The target was the iron-sulfur cluster assembly protein CyaY from Buchnera aphidicola, a bacterial relative of frataxin. The site lay mostly on its beta strands and their adjoining loops, where exposed hydrophobic side chains sat among lysines, arginines and asparagines. The binder was an antibody Fv.

Target sequence: MKINQSNFNIIYNKILFNIENYLDNFNSKNDIDYENNYQMMIISFSKTNKIIISKQESLKQIWLATRDNGYHFNYQNSNWICNRSKRNFWSILEESFYLQGKEKVNFKKFLK

Starting design: VH: QVQLVQSGAEVKKPGASVKVSCKASGYTFTKHFIHWVRQAPGQGLEWMGYIDPFDGETKYNEKFRGKATMTSDTSASTAYMELSSLRSDDTAVYYCARQKGGFLYLAYWGQGTTVTVSS VL: DIVMTQSPSTLSASVGDRVTITCKASQDLIFLLAWYQQKPGKAPKLLISDADDLESGVPSRFSGSGSGTEFTLTISSLQPDDFATYFCQQTVDFTLTFGQGTKLEIK

Computed backbone of the complex, before any changes:
């Protein structure tokens, strides 16, 4: 599937919905707060441990900011792949929940 | 320790070009964007844009599109910013800076490069 | 474009004073705002990220507050080292926009 301006926003919004629904039903060990304004989602584990998910619409990229790094993902074969690491969005997001939140999450069901 | 060391001051005539360098150390150069910030004499800070040293991707503040060209050399761990067709109002201090992890806050700054454009 | 407006433009104060600098944004920043300190001839220094998160090594007399469109930087008891220019900066739109600066001068 080719990504374009109209389907990029649909795919992005579905990703945010999936994360929101997951977190709403997740039995976390620690408090997790999130804010979602459909352009940006901020996930907070503490004052200093946050994850920011945002879109760069002109580049058709998803951006992920963590305490340690920023990641840019391009859509490739139904996956969001980071240029630097060649890792997918969901794998990096899982890692960030563990490192910043001390939470084990499983986002593999969102692949495909 | 993260360090950004910039090239020395430049005096140029109108119409010339200048290329400012920013050598990074203390981290993996390709992991973080390098930002450029201008400060004209007695003025505030203006963000000019960034370069991703990994693949050369750039984003420019529209005010500087066509005036500034940002490049990098990964083998030298160095970012460059070139100003073309210099005018007297390009006289400023130019800073390179690196962001705080993945957040767009500028935690690490070069010492600044003064560019003076005079007839 | 997001417009960042600081007030006051210049503030005169004495050592020991409590001072407050305000930054107003033309759009909702949530909390994506930073404060910088700049001394003459020096590069800016990041003091506060995410509106109220004090950077490592920054004295505890500095604090930030606010959300949405209005933010404040407070210095609870001025020291001689605090006389400088202060800038706020937003990044909610994936650009970096600075306020015009507030010069804090000795009275």
């Amino acid at each position: 599937m080719k990504i374009n301006q109209s389907n990029f926003n649909i795919i992005y919004n579905k990703i945010l919905f999936n994360i929101e629904n997951y977190l709403d039903n997740f039995n976390s060990k620690n408090d997790i707060d999130y804010e979602n304004n459909y352009q940006m989602m901020i996930i907070s584990f503490s004052k200093t441990n946050k994850i920011i998910i945002s879109k760069q619409e002109s580049l058709k990229q998803i951006w992920l900011a963590t305490r340690d790094n920023g990641y840019h993902f391009n859509y490739q074969n139904s996956n969001w792949i980071c240029n630097r690491s060649k890792r997918n969005f969901w794998s990096i997001l899982e890692e960030s929940f563990y490192l910043q939140g001390k939470e084990k999450v499983n986002f593999k069901k969102f692949l495909k | 320790q993260v360090q950004l060391v910039q090239s020395g001051a430049e005096v140029k005539k109108p119409g010339a070009s200048v290329k400012v360098s920013c050598k990074a150390s203390g981290y993996t150069f390709t992991k973080h964007f390098i930002h450029w910030v201008r400060q004209a004499p007695g003025q505030g800070l203006e963000w000019m844009g960034y370069i991703d040293p990994f693949d050369g991707e750039t984003k420019y503040n529209e005010k500087f599109r066509g005036k500034a060209t940002m490049t990098s050399d990964t083998s030298a761990s160095t970012a460059y910013m070139e100003l073309s067709s210099l005018r007297s109002d390009d006289t400023a201090v130019y800073y390179c800076a690196r962001q705080k992890g993945g957040f767009l806050y500028l935690a690490y700054w070069g010492q600044g490069t003064t560019v003076t454009v005079s007839s | 474009d997001i417009v960042m407006t600081q007030s006051p433009s210049t503030l005169s104060a004495s050592v020991g004073d409590r001072v407050t600098i305000t930054c107003k944004a033309s759009q909702d920043l949530i909390f994506l705002l930073a404060w910088y300190q700049q001394k003459p001839g020096k590069a800016p220094k990041l003091l506060i990220s995410d509106a109220d998160d004090l950077e490592s090594g920054v004295p505890s007399r500095f604090s930030g507050s606010g959300s949405g469109t209005e933010f404040t930087l407070t210095i609870s008891s001025l020291q001689p080292d605090d006389f400088a220019t202060y800038f706020c900066q937003q990044t909610v739109d994936f650009t970096l926009t600075f306020g015009q600066g507030t010069k804090l001068e000795i009275k």

Binder residues carry H: or L: for the heavy or light chain and are numbered sequentially along each chain, rather than by an antibody scheme. Residues without a prefix belong to the target. Every structure and binding effect here came from computation, and none was measured.

At the start, the heavy chain covered W63, H72, R84 and the stretch from A65 to R67, while the light chain lay across M40 and I42 and paired aspartates with K47 and K50. Each round changed the best design so far and was judged against it.

## Round 1: H:F103->T

H:F103->T, in CDR-H3, was predicted to impair binding. The phenylalanine had rested against I52, A65, T66 and R67, and with threonine the antibody could not be placed reliably on the target. A short, partly polar side chain probably could not cover the surface that the ring had buried.

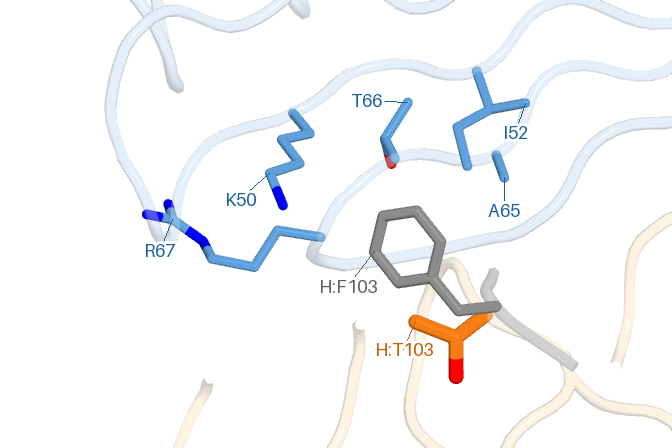
H:F103->T is laid onto the earlier design's pose, with the old side chain in gray, the new one in orange and target residues K50, I52, A65, T66 and R67 in blue. Only one of the repeated predictions is pictured each time, with dashes for its possible hydrogen bonds; the text counts only contacts that most of the models share.

## Round 2: H:G101->H

In the same loop, H:G101->H was also predicted to impair binding. The glycine had only grazed the segment from T66 to G70, and the histidine variant gave no trustworthy model of the complex. Sparse contact need not mean spare room, and glycine also allows backbone angles that other residues resist.

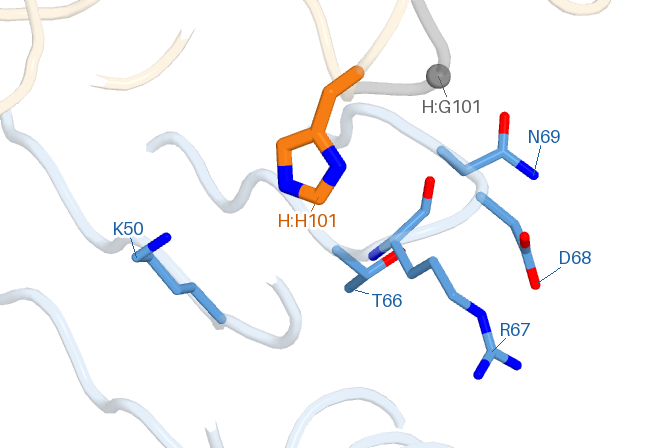
H:G101->H is shown with target residues K50 and T66 to N69.

## Round 3: H:E57->Q

The CDR-H2 mutation H:E57->Q was predicted to improve binding greatly, and it was carried forward. Glutamate had made only glancing contact with L59, Q61 and H72, whereas glutamine hydrogen-bonded to Q61 and H72 and lay against the histidine ring. The amide is about the size of the carboxylate, but it can donate hydrogen bonds and costs less to bury, which probably suited this patch.

Elsewhere, H:Y50 gained a hydrogen bond to H72, the H:K31 backbone bonded to N69, and H:K59 met W63, while L:F94 lost contact with K55.

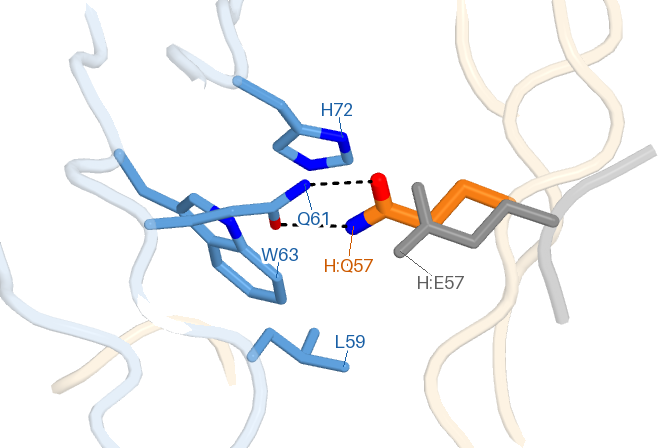
H:E57->Q appears beside target residues L59, Q61, W63 and H72.

## Round 4: H:D52->E

Lengthening a CDR-H2 acid with H:D52->E was predicted to impair binding. Glutamate kept the salt bridge to R84 and added a hydrogen bond to H72, but the H:K31 backbone lost its bond to N69. The extra methylene may have nudged the neighbouring loop out of position, at a cost the new bond did not repay.

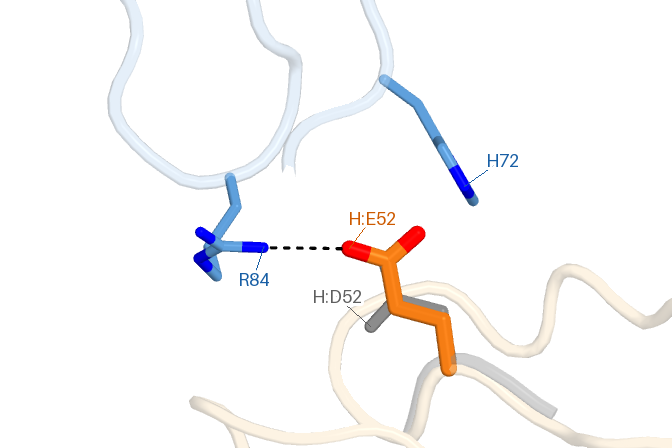
H:D52->E is drawn with target residues H72 and R84.

## Round 5: H:G101->N

H:G101->N was predicted to impair binding severely. Where glycine had skimmed T66 to N69, asparagine pressed against R67, and over in the light chain L:D52 lost its packing against K47. The added contact did not compensate, perhaps because a side chain here strained CDR-H3 or held it off the target.

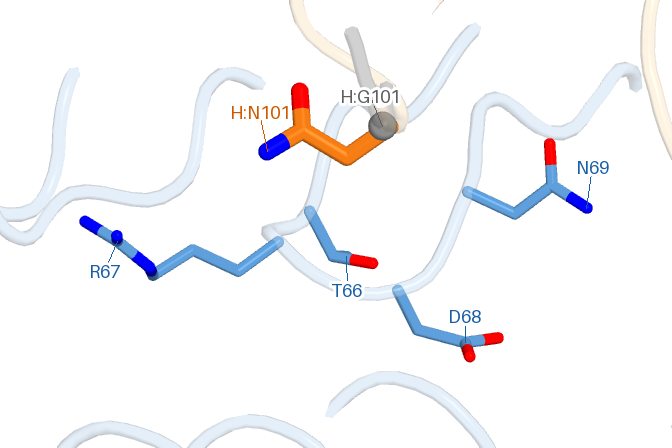
H:G101->N is seen alongside target residues T66, R67, D68 and N69.

## Round 6: H:G102->Y

At the adjacent glycine, H:G102->Y was predicted to impair binding sharply. H:G102 had formed a main-chain hydrogen bond with the backbone of T66, and no dependable arrangement emerged for the tyrosine variant. Such a bond needs the two chains to come very close, which a bulky ring would plausibly prevent.

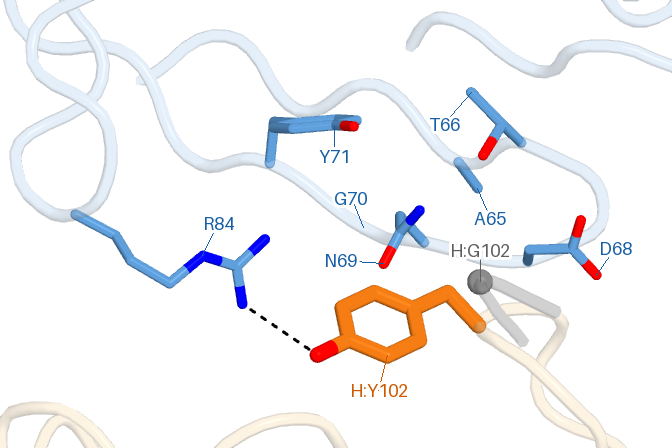
H:G102->Y is shown among target residues A65, T66, D68 to Y71 and R84.

## Round 7: H:K31->A

Trimming a CDR-H1 lysine with H:K31->A was predicted to impair binding. The backbone hydrogen bond to N69 disappeared, leaving alanine in faint contact with N69 and R84, although L:L32 picked up I42. Alanine has the same backbone atoms, so the lysine side chain may have helped indirectly by positioning the loop.

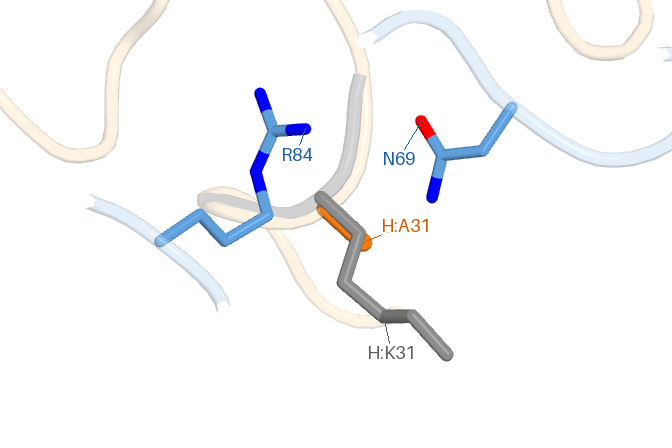
H:K31->A appears with target residues N69 and R84.

## Round 8: H:F54->Y

With H:F54->Y in CDR-H2, predicted binding was essentially unchanged, and the phenylalanine stayed. Either ring lay against N83 and R84. The tyrosine added a hydrogen bond to the N83 backbone, while L:D52 lost its packing against K47. The ring seemed to do the useful work, and the hydroxyl may simply have traded a bond to water for a bond to protein.

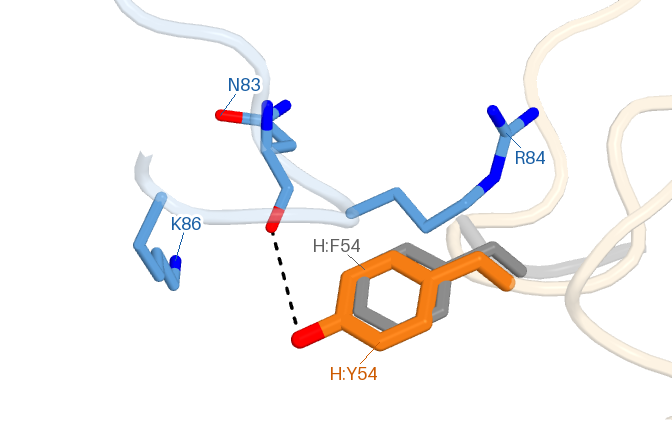
H:F54->Y is drawn beside target residues N83, R84 and K86.

## Round 9: H:G101->H

H:G101->H, now made in the design carrying H:Q57, was predicted to impair binding greatly. Glycine had again just brushed T66 to N69, and the histidine variant again had no convincing placement. The improved CDR-H2 contacts apparently did nothing to make CDR-H3 tolerate a ring here.

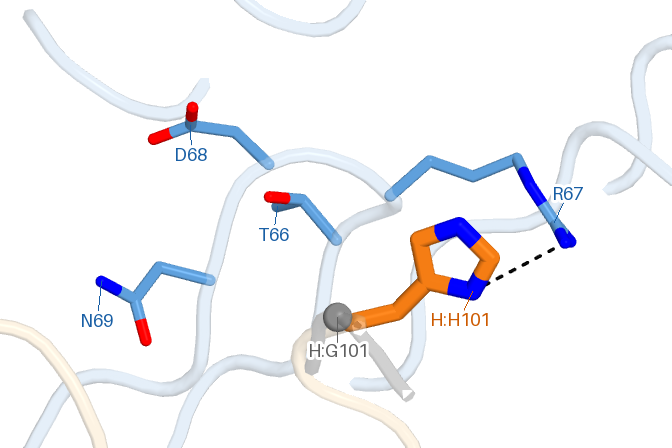
H:G101->H is pictured with target residues T66, R67, D68 and N69.

## Round 10: H:G101->A

H:G101->A, which added a single methyl group, was predicted to impair binding severely. The light contact with T66 to N69 gave way to a complex too uncertain to interpret. With histidine, asparagine and alanine all disfavored, the likeliest reading was that this position needed glycine itself, for its small size or its backbone freedom.

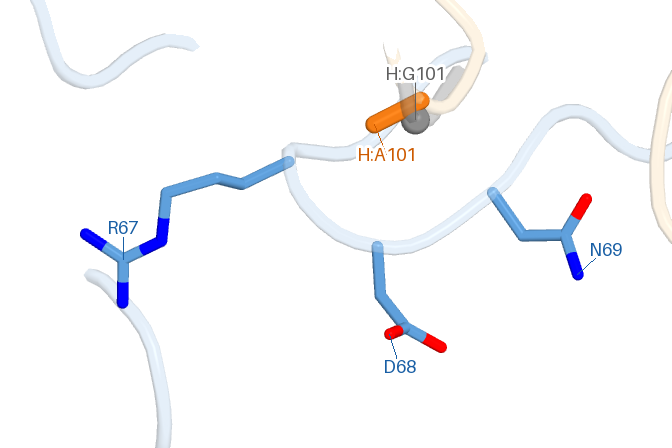
H:G101->A is shown next to target residues R67, D68 and N69.

## Round 11: L:L32->V

In CDR-L1, L:L32->V was predicted to impair binding by a wide margin. In the best design so far the leucine reached I52, whereas valine met K50 instead, and L:D93 lost both its hydrogen bond and its packing with Q39. Valine is shorter and branches closer to the backbone, so it probably could not reach the hydrophobic surface of the strand.

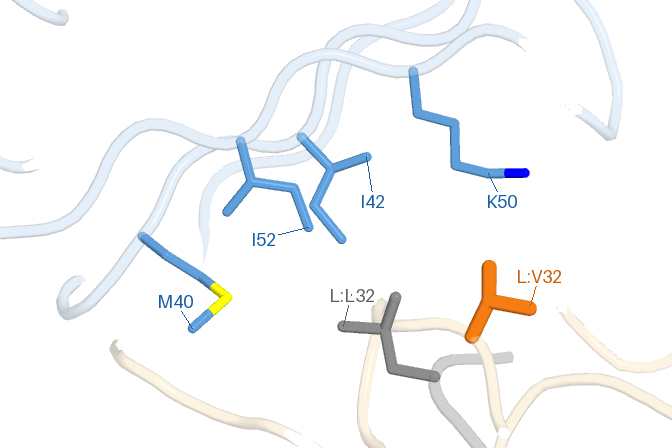
L:L32->V appears with target residues M40, I42, K50 and I52.

## Round 12: H:F33->H

Exchanging rings in CDR-H1 with H:F33->H was predicted to impair binding. Phenylalanine had covered G70 and H72; histidine kept only H72, to which it also hydrogen-bonded. L:L32 gained contact with I42, but H:Y50 lost its bond to H72, H:Q57 no longer lay against that ring, and the H:K31 backbone let go of N69. The smaller, more polar ring seemed to unsettle its neighbours.

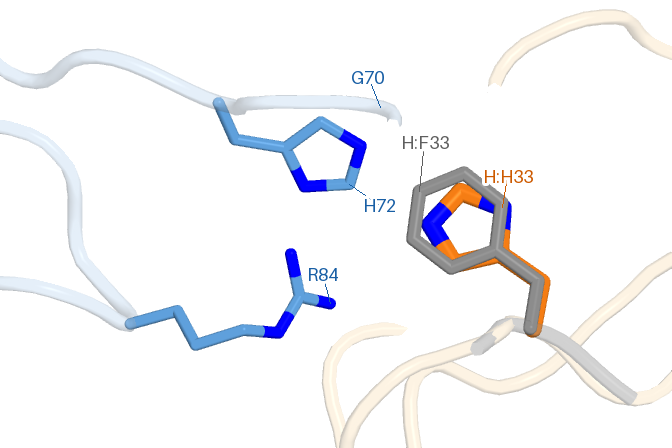
H:F33->H is drawn with target residues G70, H72 and R84.

## Round 13: H:K31->N

H:K31->N was predicted to impair binding. Like alanine, asparagine lost the backbone hydrogen bond to N69 and scarcely reached N69 or R84. L:L32 gained I42, while packing was lost between L:D52 and K47 and between L:F94 and target residue L64. Polarity alone did not replace lysine, suggesting that its length or charge mattered.

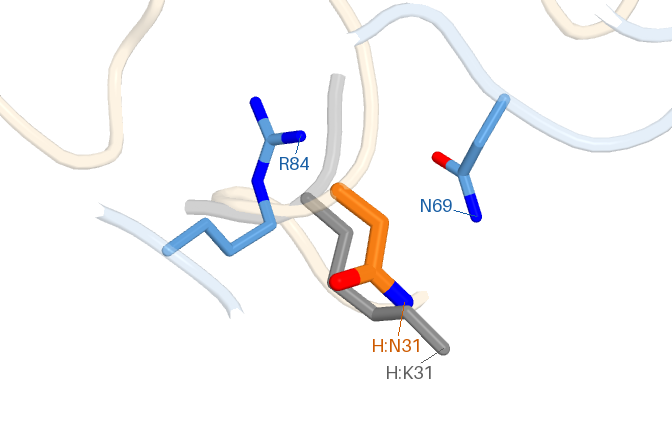
H:K31->N is seen beside target residues N69 and R84.

## Round 14: L:D53->I

The CDR-L2 mutation L:D53->I was predicted to impair binding. Both side chains sat against T48, so the local contacts did not explain the result. Elsewhere L:L32 gained I42, but the H:K31 backbone bond to N69 and the packing of L:D52 against K47 were lost. Removing an acid near K47 and K50 may also have weakened the electrostatic match.

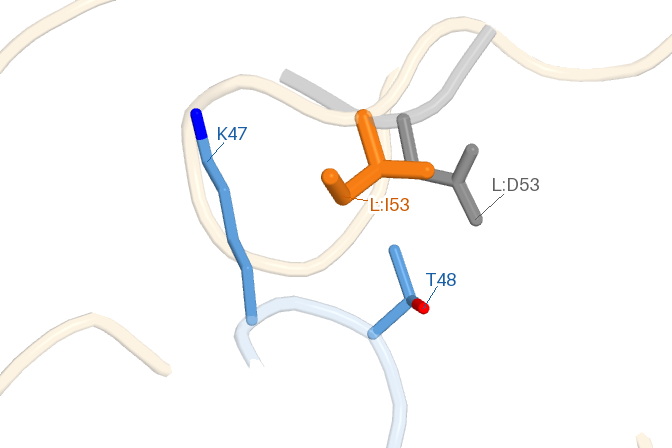
L:D53->I is shown with target residues K47 and T48.

## Round 15: L:V92->Y

In CDR-L3, L:V92->Y was predicted to improve binding, and it joined H:E57->Q in the best design so far. Tyrosine kept the contact that valine had made with M40 and reached N37 with a hydrogen bond. A ring tipped with a hydroxyl probably suited this border between hydrophobic and polar surface.

The heavy chain's contacts shifted too. H:F33 met W63, H:G102 bonded main chain to main chain with N69, and H:K31 now bonded to N69 through its side chain instead of its backbone. H:Y50 and H:Q57 lost their hydrogen bonds to H72, so those bonds appeared dispensable.

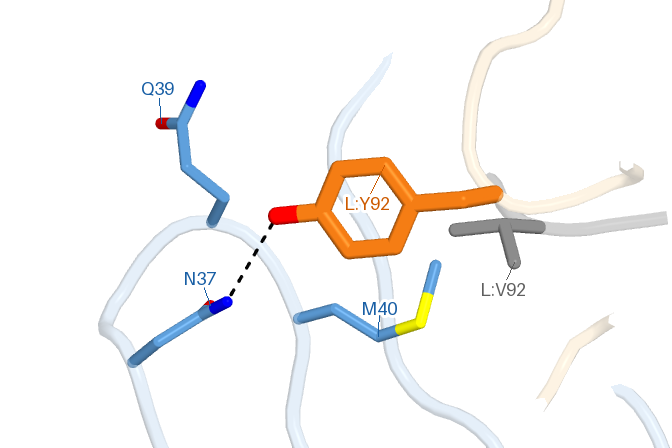
L:V92->Y appears alongside target residues N37, Q39 and M40.

## Round 16: L:F94->I

L:F94->I, in the same loop, was predicted to improve binding and was kept. Phenylalanine had touched Q56 and W63, and isoleucine retained only W63. Meanwhile H:G101 gained a main-chain hydrogen bond with the backbone of R67, and H:F103 extended its contact to K50. The smaller side chain may have let CDR-H3 settle closer to the target.

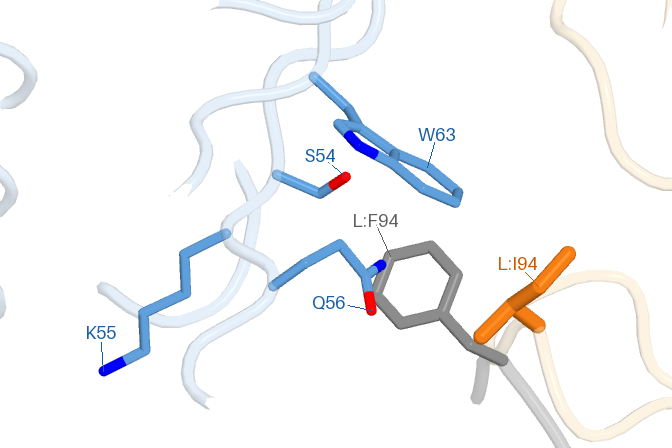
L:F94->I is drawn with target residues S54, K55, Q56 and W63.

## The best design and what the target favored

The best design overall carried H:E57->Q, L:V92->Y and L:F94->I, which together were predicted to improve binding greatly over the start.

Final design: VH: QVQLVQSGAEVKKPGASVKVSCKASGYTFTKHFIHWVRQAPGQGLEWMGYIDPFDGQTKYNEKFRGKATMTSDTSASTAYMELSSLRSDDTAVYYCARQKGGFLYLAYWGQGTTVTVSS VL: DIVMTQSPSTLSASVGDRVTITCKASQDLIFLLAWYQQKPGKAPKLLISDADDLESGVPSRFSGSGSGTEFTLTISSLQPDDFATYFCQQTYDITLTFGQGTKLEIK

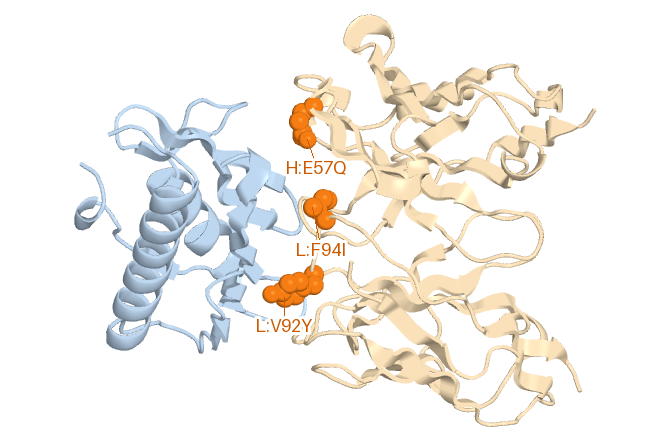
The whole final complex is shown with the target in pale blue, the binder in pale orange and the side chains that differ from the start as orange spheres.

The predictions favored a CDR-H3 that laid its backbone directly against T66, R67 and N69, with glycines at H:101 and H:102 and a large hydrophobic ring at H:103 over I52 and A65. Around W63 and H72, they favored phenylalanine over histidine at H:33, isoleucine over phenylalanine at L:94 and, most strongly, a neutral amide over an acid at H:57. The patch formed by M40, I42 and I52 was best served by side chains with reach, namely leucine at L:32 and tyrosine at L:92, the latter also bonding to N37. L:I30 and L:F31 helped cover that patch but were never varied.

At the polar rim, the predictions favored the shorter acid at H:52 opposite R84, lysine at H:31 beside N69 and aspartate over isoleucine at L:53, and they accepted either phenylalanine or tyrosine at H:54. The salt bridges from L:D50 to K50 and from L:D52 to K47 were present in the final model, though their worth went untested.

The changes to avoid, on these predictions, were above all adding a side chain at either of those CDR-H3 glycines and shortening L:L32. An extra hydrogen bond was not enough to justify a mutation, since those gained at H:33, H:52 and H:54 brought no predicted improvement in binding.